Designing a nanobody against a Burkholderiales glycerophosphoryl diester phosphodiesterase

The starting design is this nanobody: EVQLVESGGGLVQPGGSLRLSCAASGVTGPTYLMGWFRQAPGKGREFVATHFEIGSSDRTNYADSVKGRFTISRDNAGNSVYLQMNSLRAEDTAVYYCLFRTRDSSGVLEYRAYWGQGTQVTVSS

Its target is a glycerophosphoryl diester phosphodiesterase from Burkholderiales: MVARHAARLWHGAAVPPLLSSFDIAALEGAMQSQPELPRGLLLEELWSGWLETALRLGCVAVICDYALWNPSSVTQAKNAGLRTLSYTVNDELQAQRLIDLGTHGIITDRVDLFSPA

The predicted pose of the binder on its target:
Amino acid sequence: MVARHAARLWHGAAVPPLLSSFDIAALEGAMQSQPELPRGLLLEELWSGWLETALRLGCVAVICDYALWNPSSVTQAKNAGLRTLSYTVNDELQAQRLIDLGTHGIITDRVDLFSPA
Amino acid sequence: EVQLVESGGGLVQPGGSLRLSCAASGVTGPTYLMGWFRQAPGKGREFVATHFEIGSSDRTNYADSVKGRFTISRDNAGNSVYLQMNSLRAEDTAVYYCLFRTRDSSGVLEYRAYWGQGTQVTVSS
Repeated sequence: MVARHAARLWHGAAVPPLLSSFDIAALEGAMQSQPELPRGLLLEELWSGWLETALRLGCVAVICDYALWNPSSVTQAKNAGLRTLSYTVNDELQAQRLIDLGTHGIITDRVDLFSPA
Repeated sequence: EVQLVESGGGLVQPGGSLRLSCAASGVTGPTYLMGWFRQAPGKGREFVATHFEIGSSDRTNYADSVKGRFTISRDNAGNSVYLQMNSLRAEDTAVYYCLFRTRDSSGVLEYRAYWGQGTQVTVSS
């Protein structure tokens, strides 16, 4: 099962919703059945091989728990061309940290706190 | 701007073969997704074959209805994709569209898909 998730980027134009999941098999199914739709890998932790797995699944974004990003993981994902997104960010200090790290955006319950530039 | 041009369609008898080509121009970064979709009259567009190339690995996927009969391929430059269609059946009759997704000039994987205008394949005795 994959879900549609809206994302907000810190900068740039709006993007279409991502087909996203924590479940690798669900993303493989989405890749086979609707390969034209953009996909994202949801992560609760940065387990060994997370980057390689996202790339193998043809994902365009990685969506982490907001606390997981650090300078190394952000750099690795961006060098691979992936968008770096966070969930669930409703705190301005958490959002500023993610901006300072160079992440691309968030998924949030409070849209009015994180409008695109 | 990216433009995709399909060619190679036509009228063929059941059991025959066709080779479709799709050429891309105006691409500003490497293509990471190439694919073929089709739309029969009165039907929605359906997946036929895709090829992903991201990182050091690639993957090719086929719809069950064409597996073993169709083969997707590409040139080494990555600006053209092909669909070899063998053992064609009446149900393969459709307009065939190619699809590309590319990285932008900064290397970011673009969400936008580029579609061709389509080429007609008709399988009829």

Numbering is sequential along each chain, without an antibody scheme. The binder's CDR3 lies across target P16, P38, V60 and R83, its CDR2 reaches the helix bearing L55 and R56, and its framework covers target P35 and E36. All structures and effects described here come from computational prediction and assessment of the interface, not from measurement.

1. What happens when binder L109 is shortened by L109A? The mutation is computed to be unfavorable. This CDR3 leucine rests against target V60, G81 and L82. Alanine keeps the backbone hydrogen bond to G81 but nestles only against V60, suggesting that the larger nonpolar side chain matters. The starting design remains the current lead.

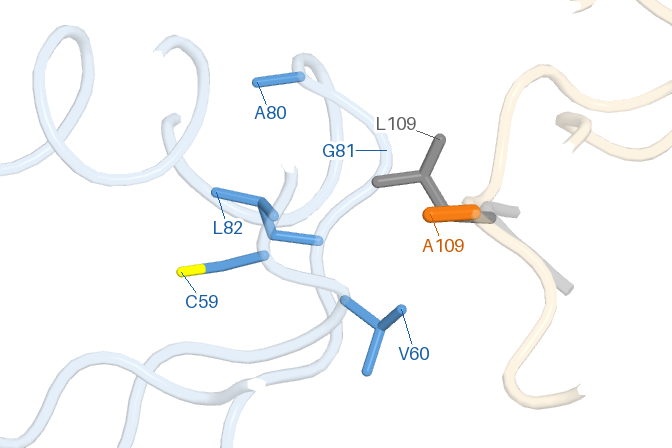
L109A, with the old side chain gray, the new one orange, and target residues including V60, G81 and L82 blue. Throughout, dashed lines are the polar contacts of just the one model drawn; the text counts only contacts that most of the models share.

2. How do T50L in CDR2 and R101N and G107E in CDR3 fare together? They are expected to hurt, and are dropped. Binder R101 hydrogen-bonds to the backbone of target E36 and touches P38, whereas asparagine bonds to the P35 backbone. The pose shifts, binder residue 50 moves from target P35 to M31, and bonds to the target backbone at R56 and A80 disappear, which may explain the cost.

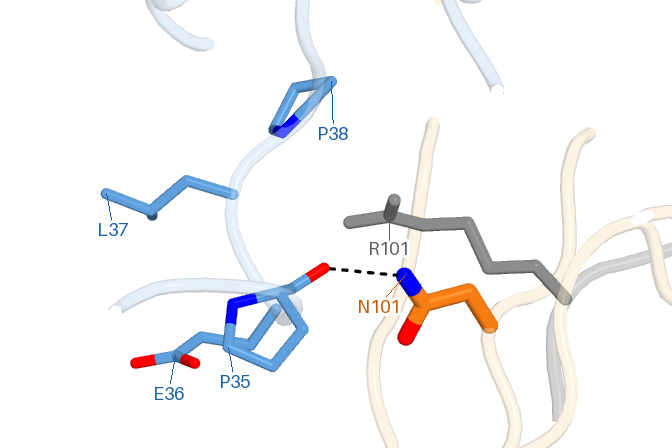
R101N beside target P35, E36, L37 and P38.

3. What about T50K, R101S and L109P? This set is computed to be strongly unfavorable. The original residues meet target P35, E36 and G81 respectively, but the variant cannot be placed reliably. Proline lacks an amide hydrogen and could disturb the backbone pairing with G81, though any of the mutations might be responsible.

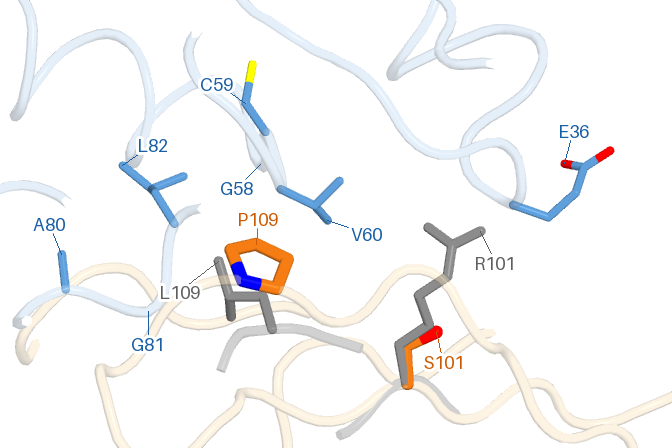
L109P and R101S laid onto the earlier pose, near target E36, V60 and G81.

4. Does Y111H in CDR3 make a difference? It is computed to be about neutral, and is not kept. Histidine occupies tyrosine's place among target V15, P16, L18, P38, V60 and R83, adding a hydrogen bond to R83. That gain may be offset by setting a smaller, polar ring in mostly nonpolar surroundings.

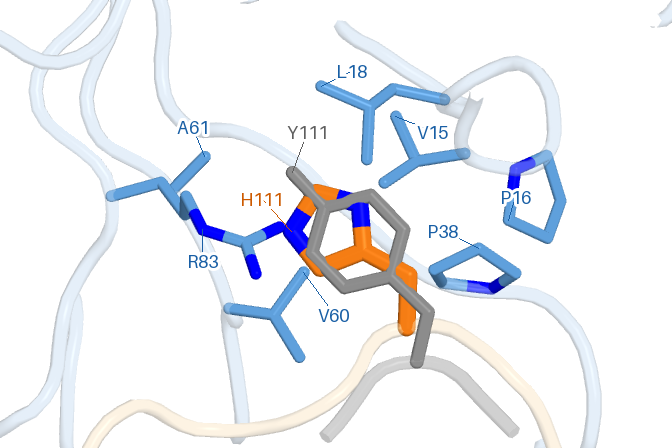
Y111H among target V15, P16, L18, P38, V60 and R83.

5. What follows from combining R59Q, G107H and Y111L? The combination is expected to hurt badly. It replaces the CDR2 arginine bonded to target R56's backbone, a glycine near target G81, and the ring in the nonpolar patch. No dependable pose emerges to show which loss matters.

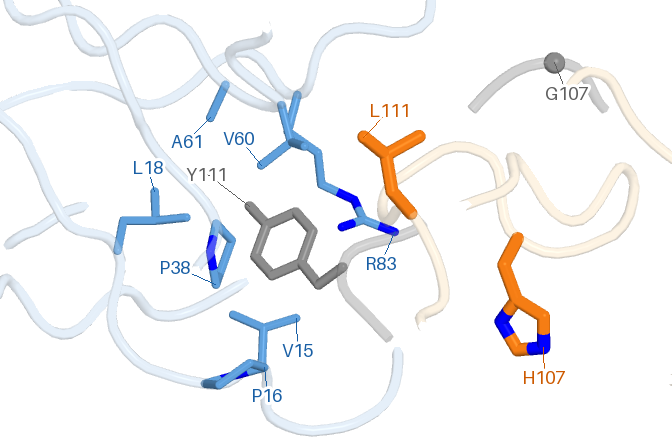
Y111L and G107H laid onto the earlier pose, with target P16, P38, V60 and R83.

6. How does the design respond to R103I, G107R and Y111I? The computed effect is strongly unfavorable, with the binder's placement uncertain. Isoleucine's side chain cannot supply a hydrogen bond like that from binder R103 to target A80. As in the previous step, the glycine and the aromatic ring also go, so the causes remain entangled.

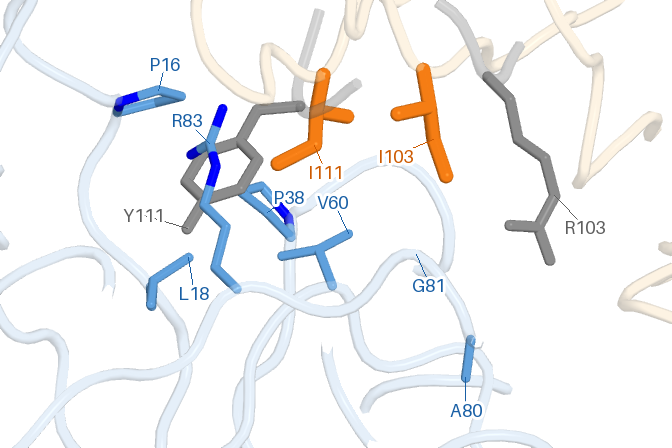
Y111I and R103I with target P38, V60, A80 and R83.

7. Does trimming a CDR3 acid with E110D matter? Little change is expected, and the current lead stands. Glutamate only grazes target V60, and aspartate only grazes R83, so neither appears to contribute much. Some aromatic contacts with target M31, Q32 and P35 lapse without evident cost.

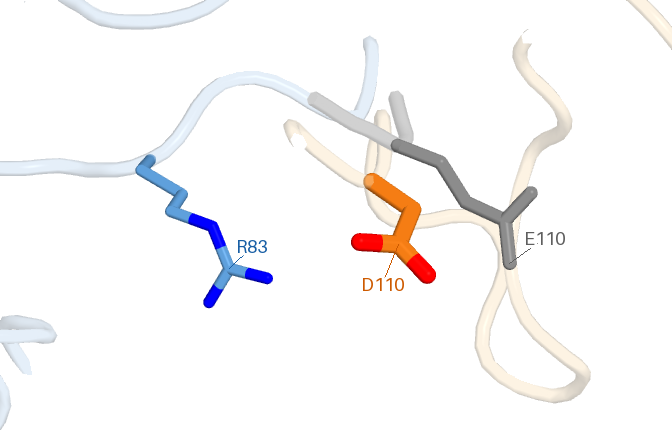
E110D beside target R83.

8. What does Y32D do in CDR1? It is expected to hurt. Tyrosine leans on target V60, which the short, charged aspartate hardly reaches. The pose shifts and binder R59 loses its bond to target R56, so the penalty may reflect both lost nonpolar cover and rearrangement.

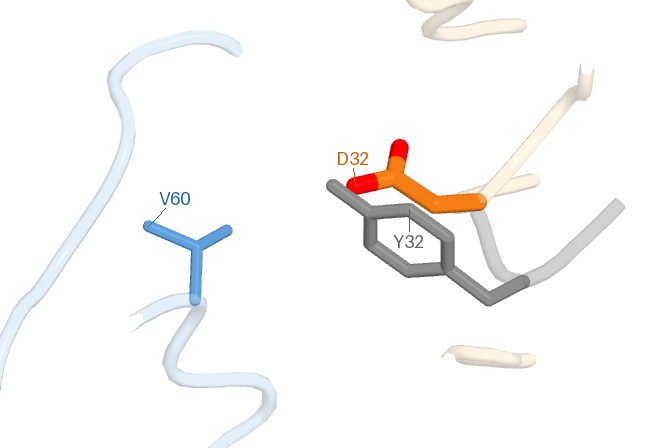
Y32D beside target V60.

9. Where do R101K, R103K and L109D take the design? They are computed to be very unfavorable, leaving no trustworthy pose. Lysine keeps the charge but may not reproduce the arginines' bonds to the target backbone at E36 and A80. Aspartate would also put a charge against nonpolar target V60 and L82. Neither explanation is isolated here.

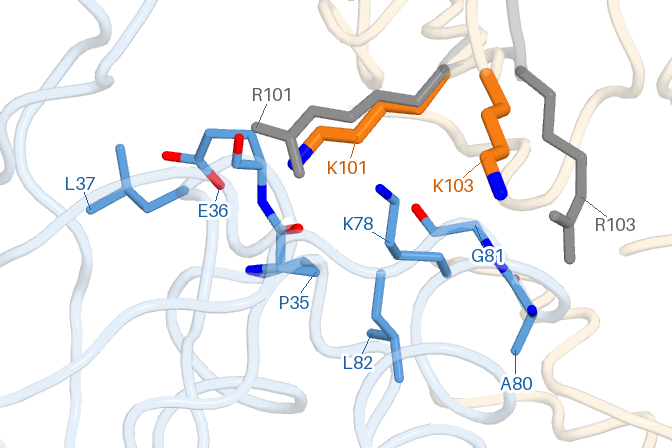
R101K and R103K laid onto the earlier pose, near target E36 and A80.

10. What if Y111F removes just a hydroxyl? This is expected to help, and the variant becomes the current lead. Phenylalanine touches the same target residues as tyrosine, so the contacts alone do not explain the gain. Plausibly, the patch around V15, L18 and V60 prefers a ring less polar than tyrosine or histidine.

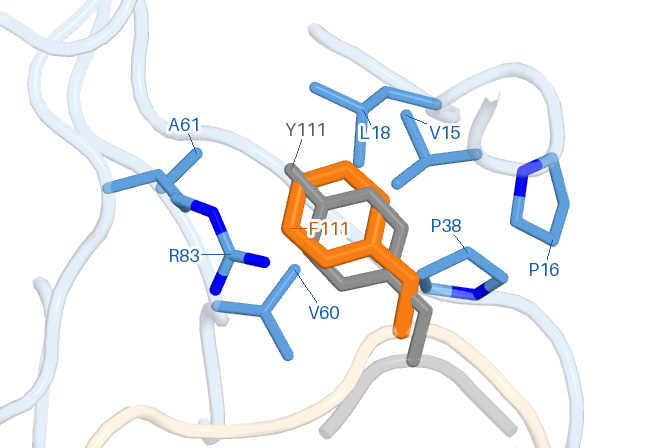
Y111F among target V15, P16, L18, P38, V60 and R83.

11. With binder F111 in place, how does V108N fare? It is computed to be favorable and is carried forward. Asparagine preserves this CDR3 position's contact with target R83 and adds a hydrogen bond to it. A polar partner for the arginine seems to outweigh the lost contact between binder L109 and target L82.

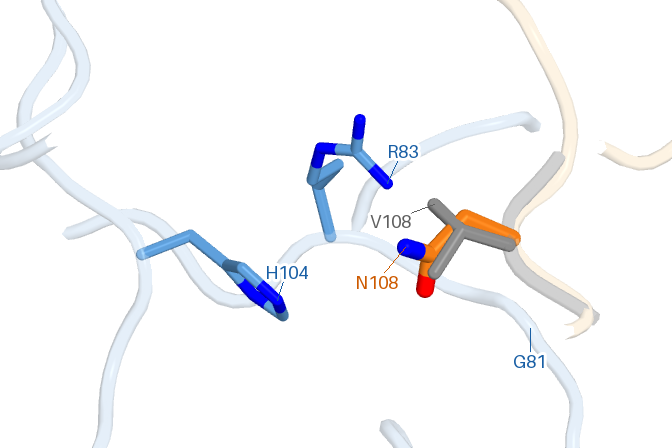
V108N with target G81, R83 and H104.

12. What comes of enlarging a CDR1 side chain with L33F? The mutation is expected to help and joins the current lead. Leucine scarcely reaches target P35, while phenylalanine settles against it, a common pairing of aromatic ring and proline. Binder F37 also gains contact with P35, and binder F52 with target R56 and L57, suggesting a snugger fit.

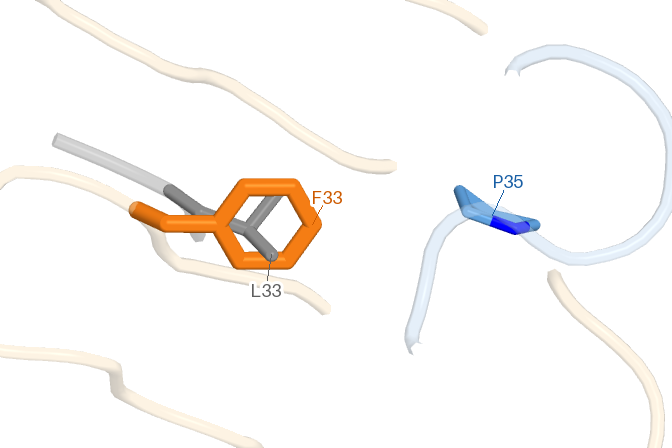
L33F beside target P35.

13. What does G107K do by itself? It is computed to be strongly unfavorable and is discarded. The glycine only brushes target G81, and the variant has no reliable placement, so contacts give no explanation. CDR3 may need glycine's flexibility or small size here, consistent with the setbacks in every earlier set that replaces it.

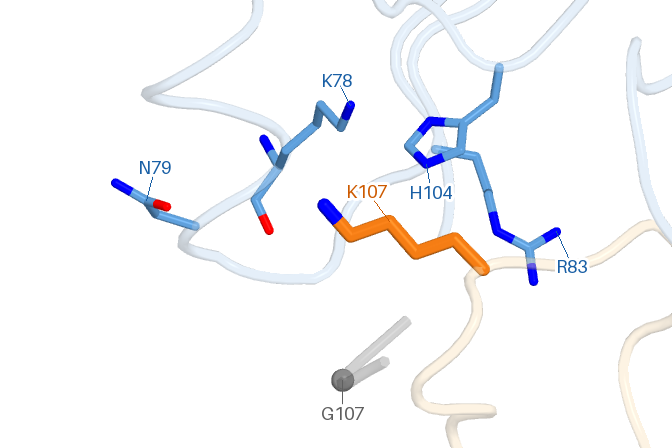
G107K laid onto the earlier pose, near target K78, N79, R83 and H104.

14. Does exchanging charge for a ring with R112Y change anything? The computed effect is roughly neutral, so arginine stays. Both side chains at this CDR3 position merely skim target P16, apparently leaving little to gain or lose in this pose.

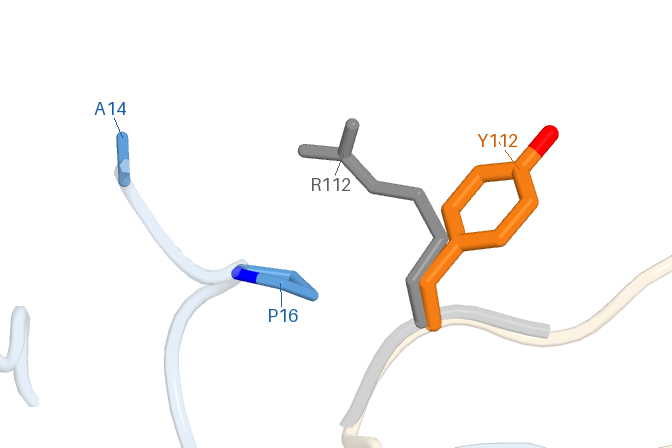
R112Y near target A14 and P16.

15. What about adding bulk to CDR1 with G29F? It is expected to make little difference and is not adopted. Neither residue holds a lasting contact with the target. The pose shifts, with binder F33 trading target P35 for G58, and the gains and losses elsewhere seem to cancel.

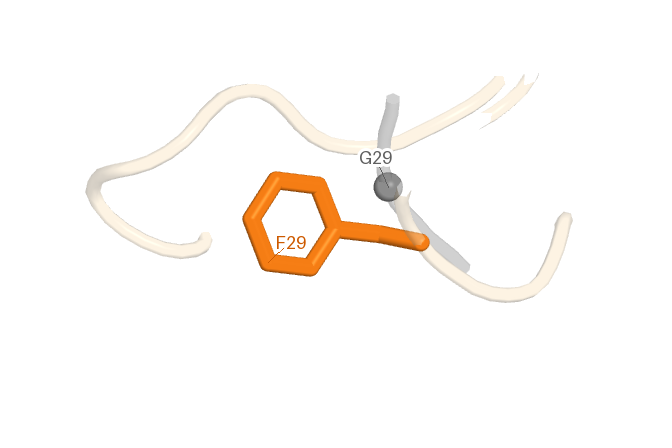
G29F with the old binder laid onto the new pose and no target residue close enough to draw.

16. How do E53I, F111W and R112Y work out together? They are computed to be favorable, and all are kept. In CDR2, isoleucine lightly touches target L55, where glutamate has no steady contact. Tryptophan retains phenylalanine's target partners except L18. The pose shifts, and binder Y112 now lies against target P16, L37 and P38. Since R112Y alone is neutral, its new fit may depend on its companions, but no single mutation can take the credit.

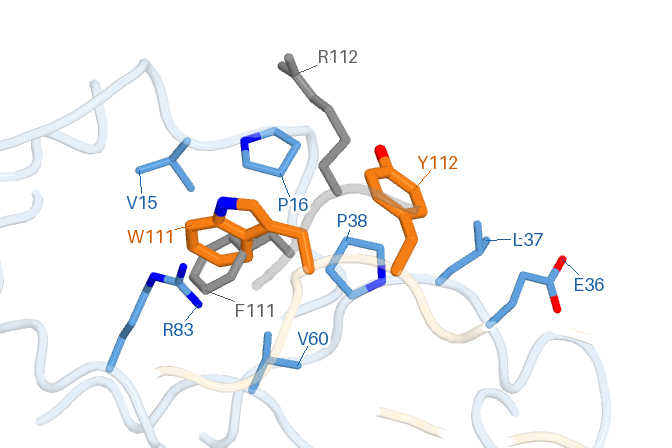
F111W and R112Y with target V15, P16, L37, P38, V60 and R83.

The best design overall carries L33F, E53I, V108N, Y111W and R112Y, and is computed to be far more favorable than the start: EVQLVESGGGLVQPGGSLRLSCAASGVTGPTYFMGWFRQAPGKGREFVATHFIIGSSDRTNYADSVKGRFTISRDNAGNSVYLQMNSLRAEDTAVYYCLFRTRDSSGNLEWYAYWGQGTQVTVSS

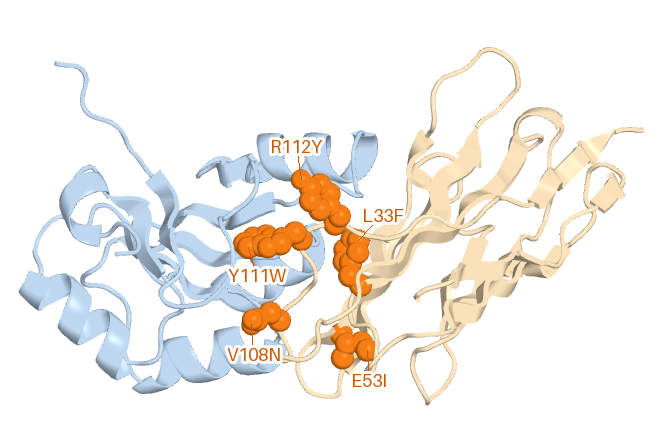
The final complex, with the target pale blue, the binder pale orange and side chains that differ from the start as orange spheres.

For this target, the predictions favor a CDR3 that covers nonpolar surface and hydrogen-bonds around it. That means a hydrophobic aromatic at binder position 111 against target P16, P38 and V60, leucine at 109 against target V60 and L82, and asparagine at 108 beside target R83 and H104. In the confidently modelled final interface, binder R101 and R103 bond to the target backbone, while binder D104 and R59 form salt bridges with target R83 and E52 respectively. Aromatic binder residues F33, F37, Y112 and W115 line the target stretch from M31 to P38, and binder F52 and I54 meet the helix at target L55.

The predictions argue against shrinking binder L109, placing aspartate at 32 or replacing G107, particularly with lysine. Changing binder R101 or R103, or making position 111 aliphatic, also looks risky, though that evidence comes only from combined mutations.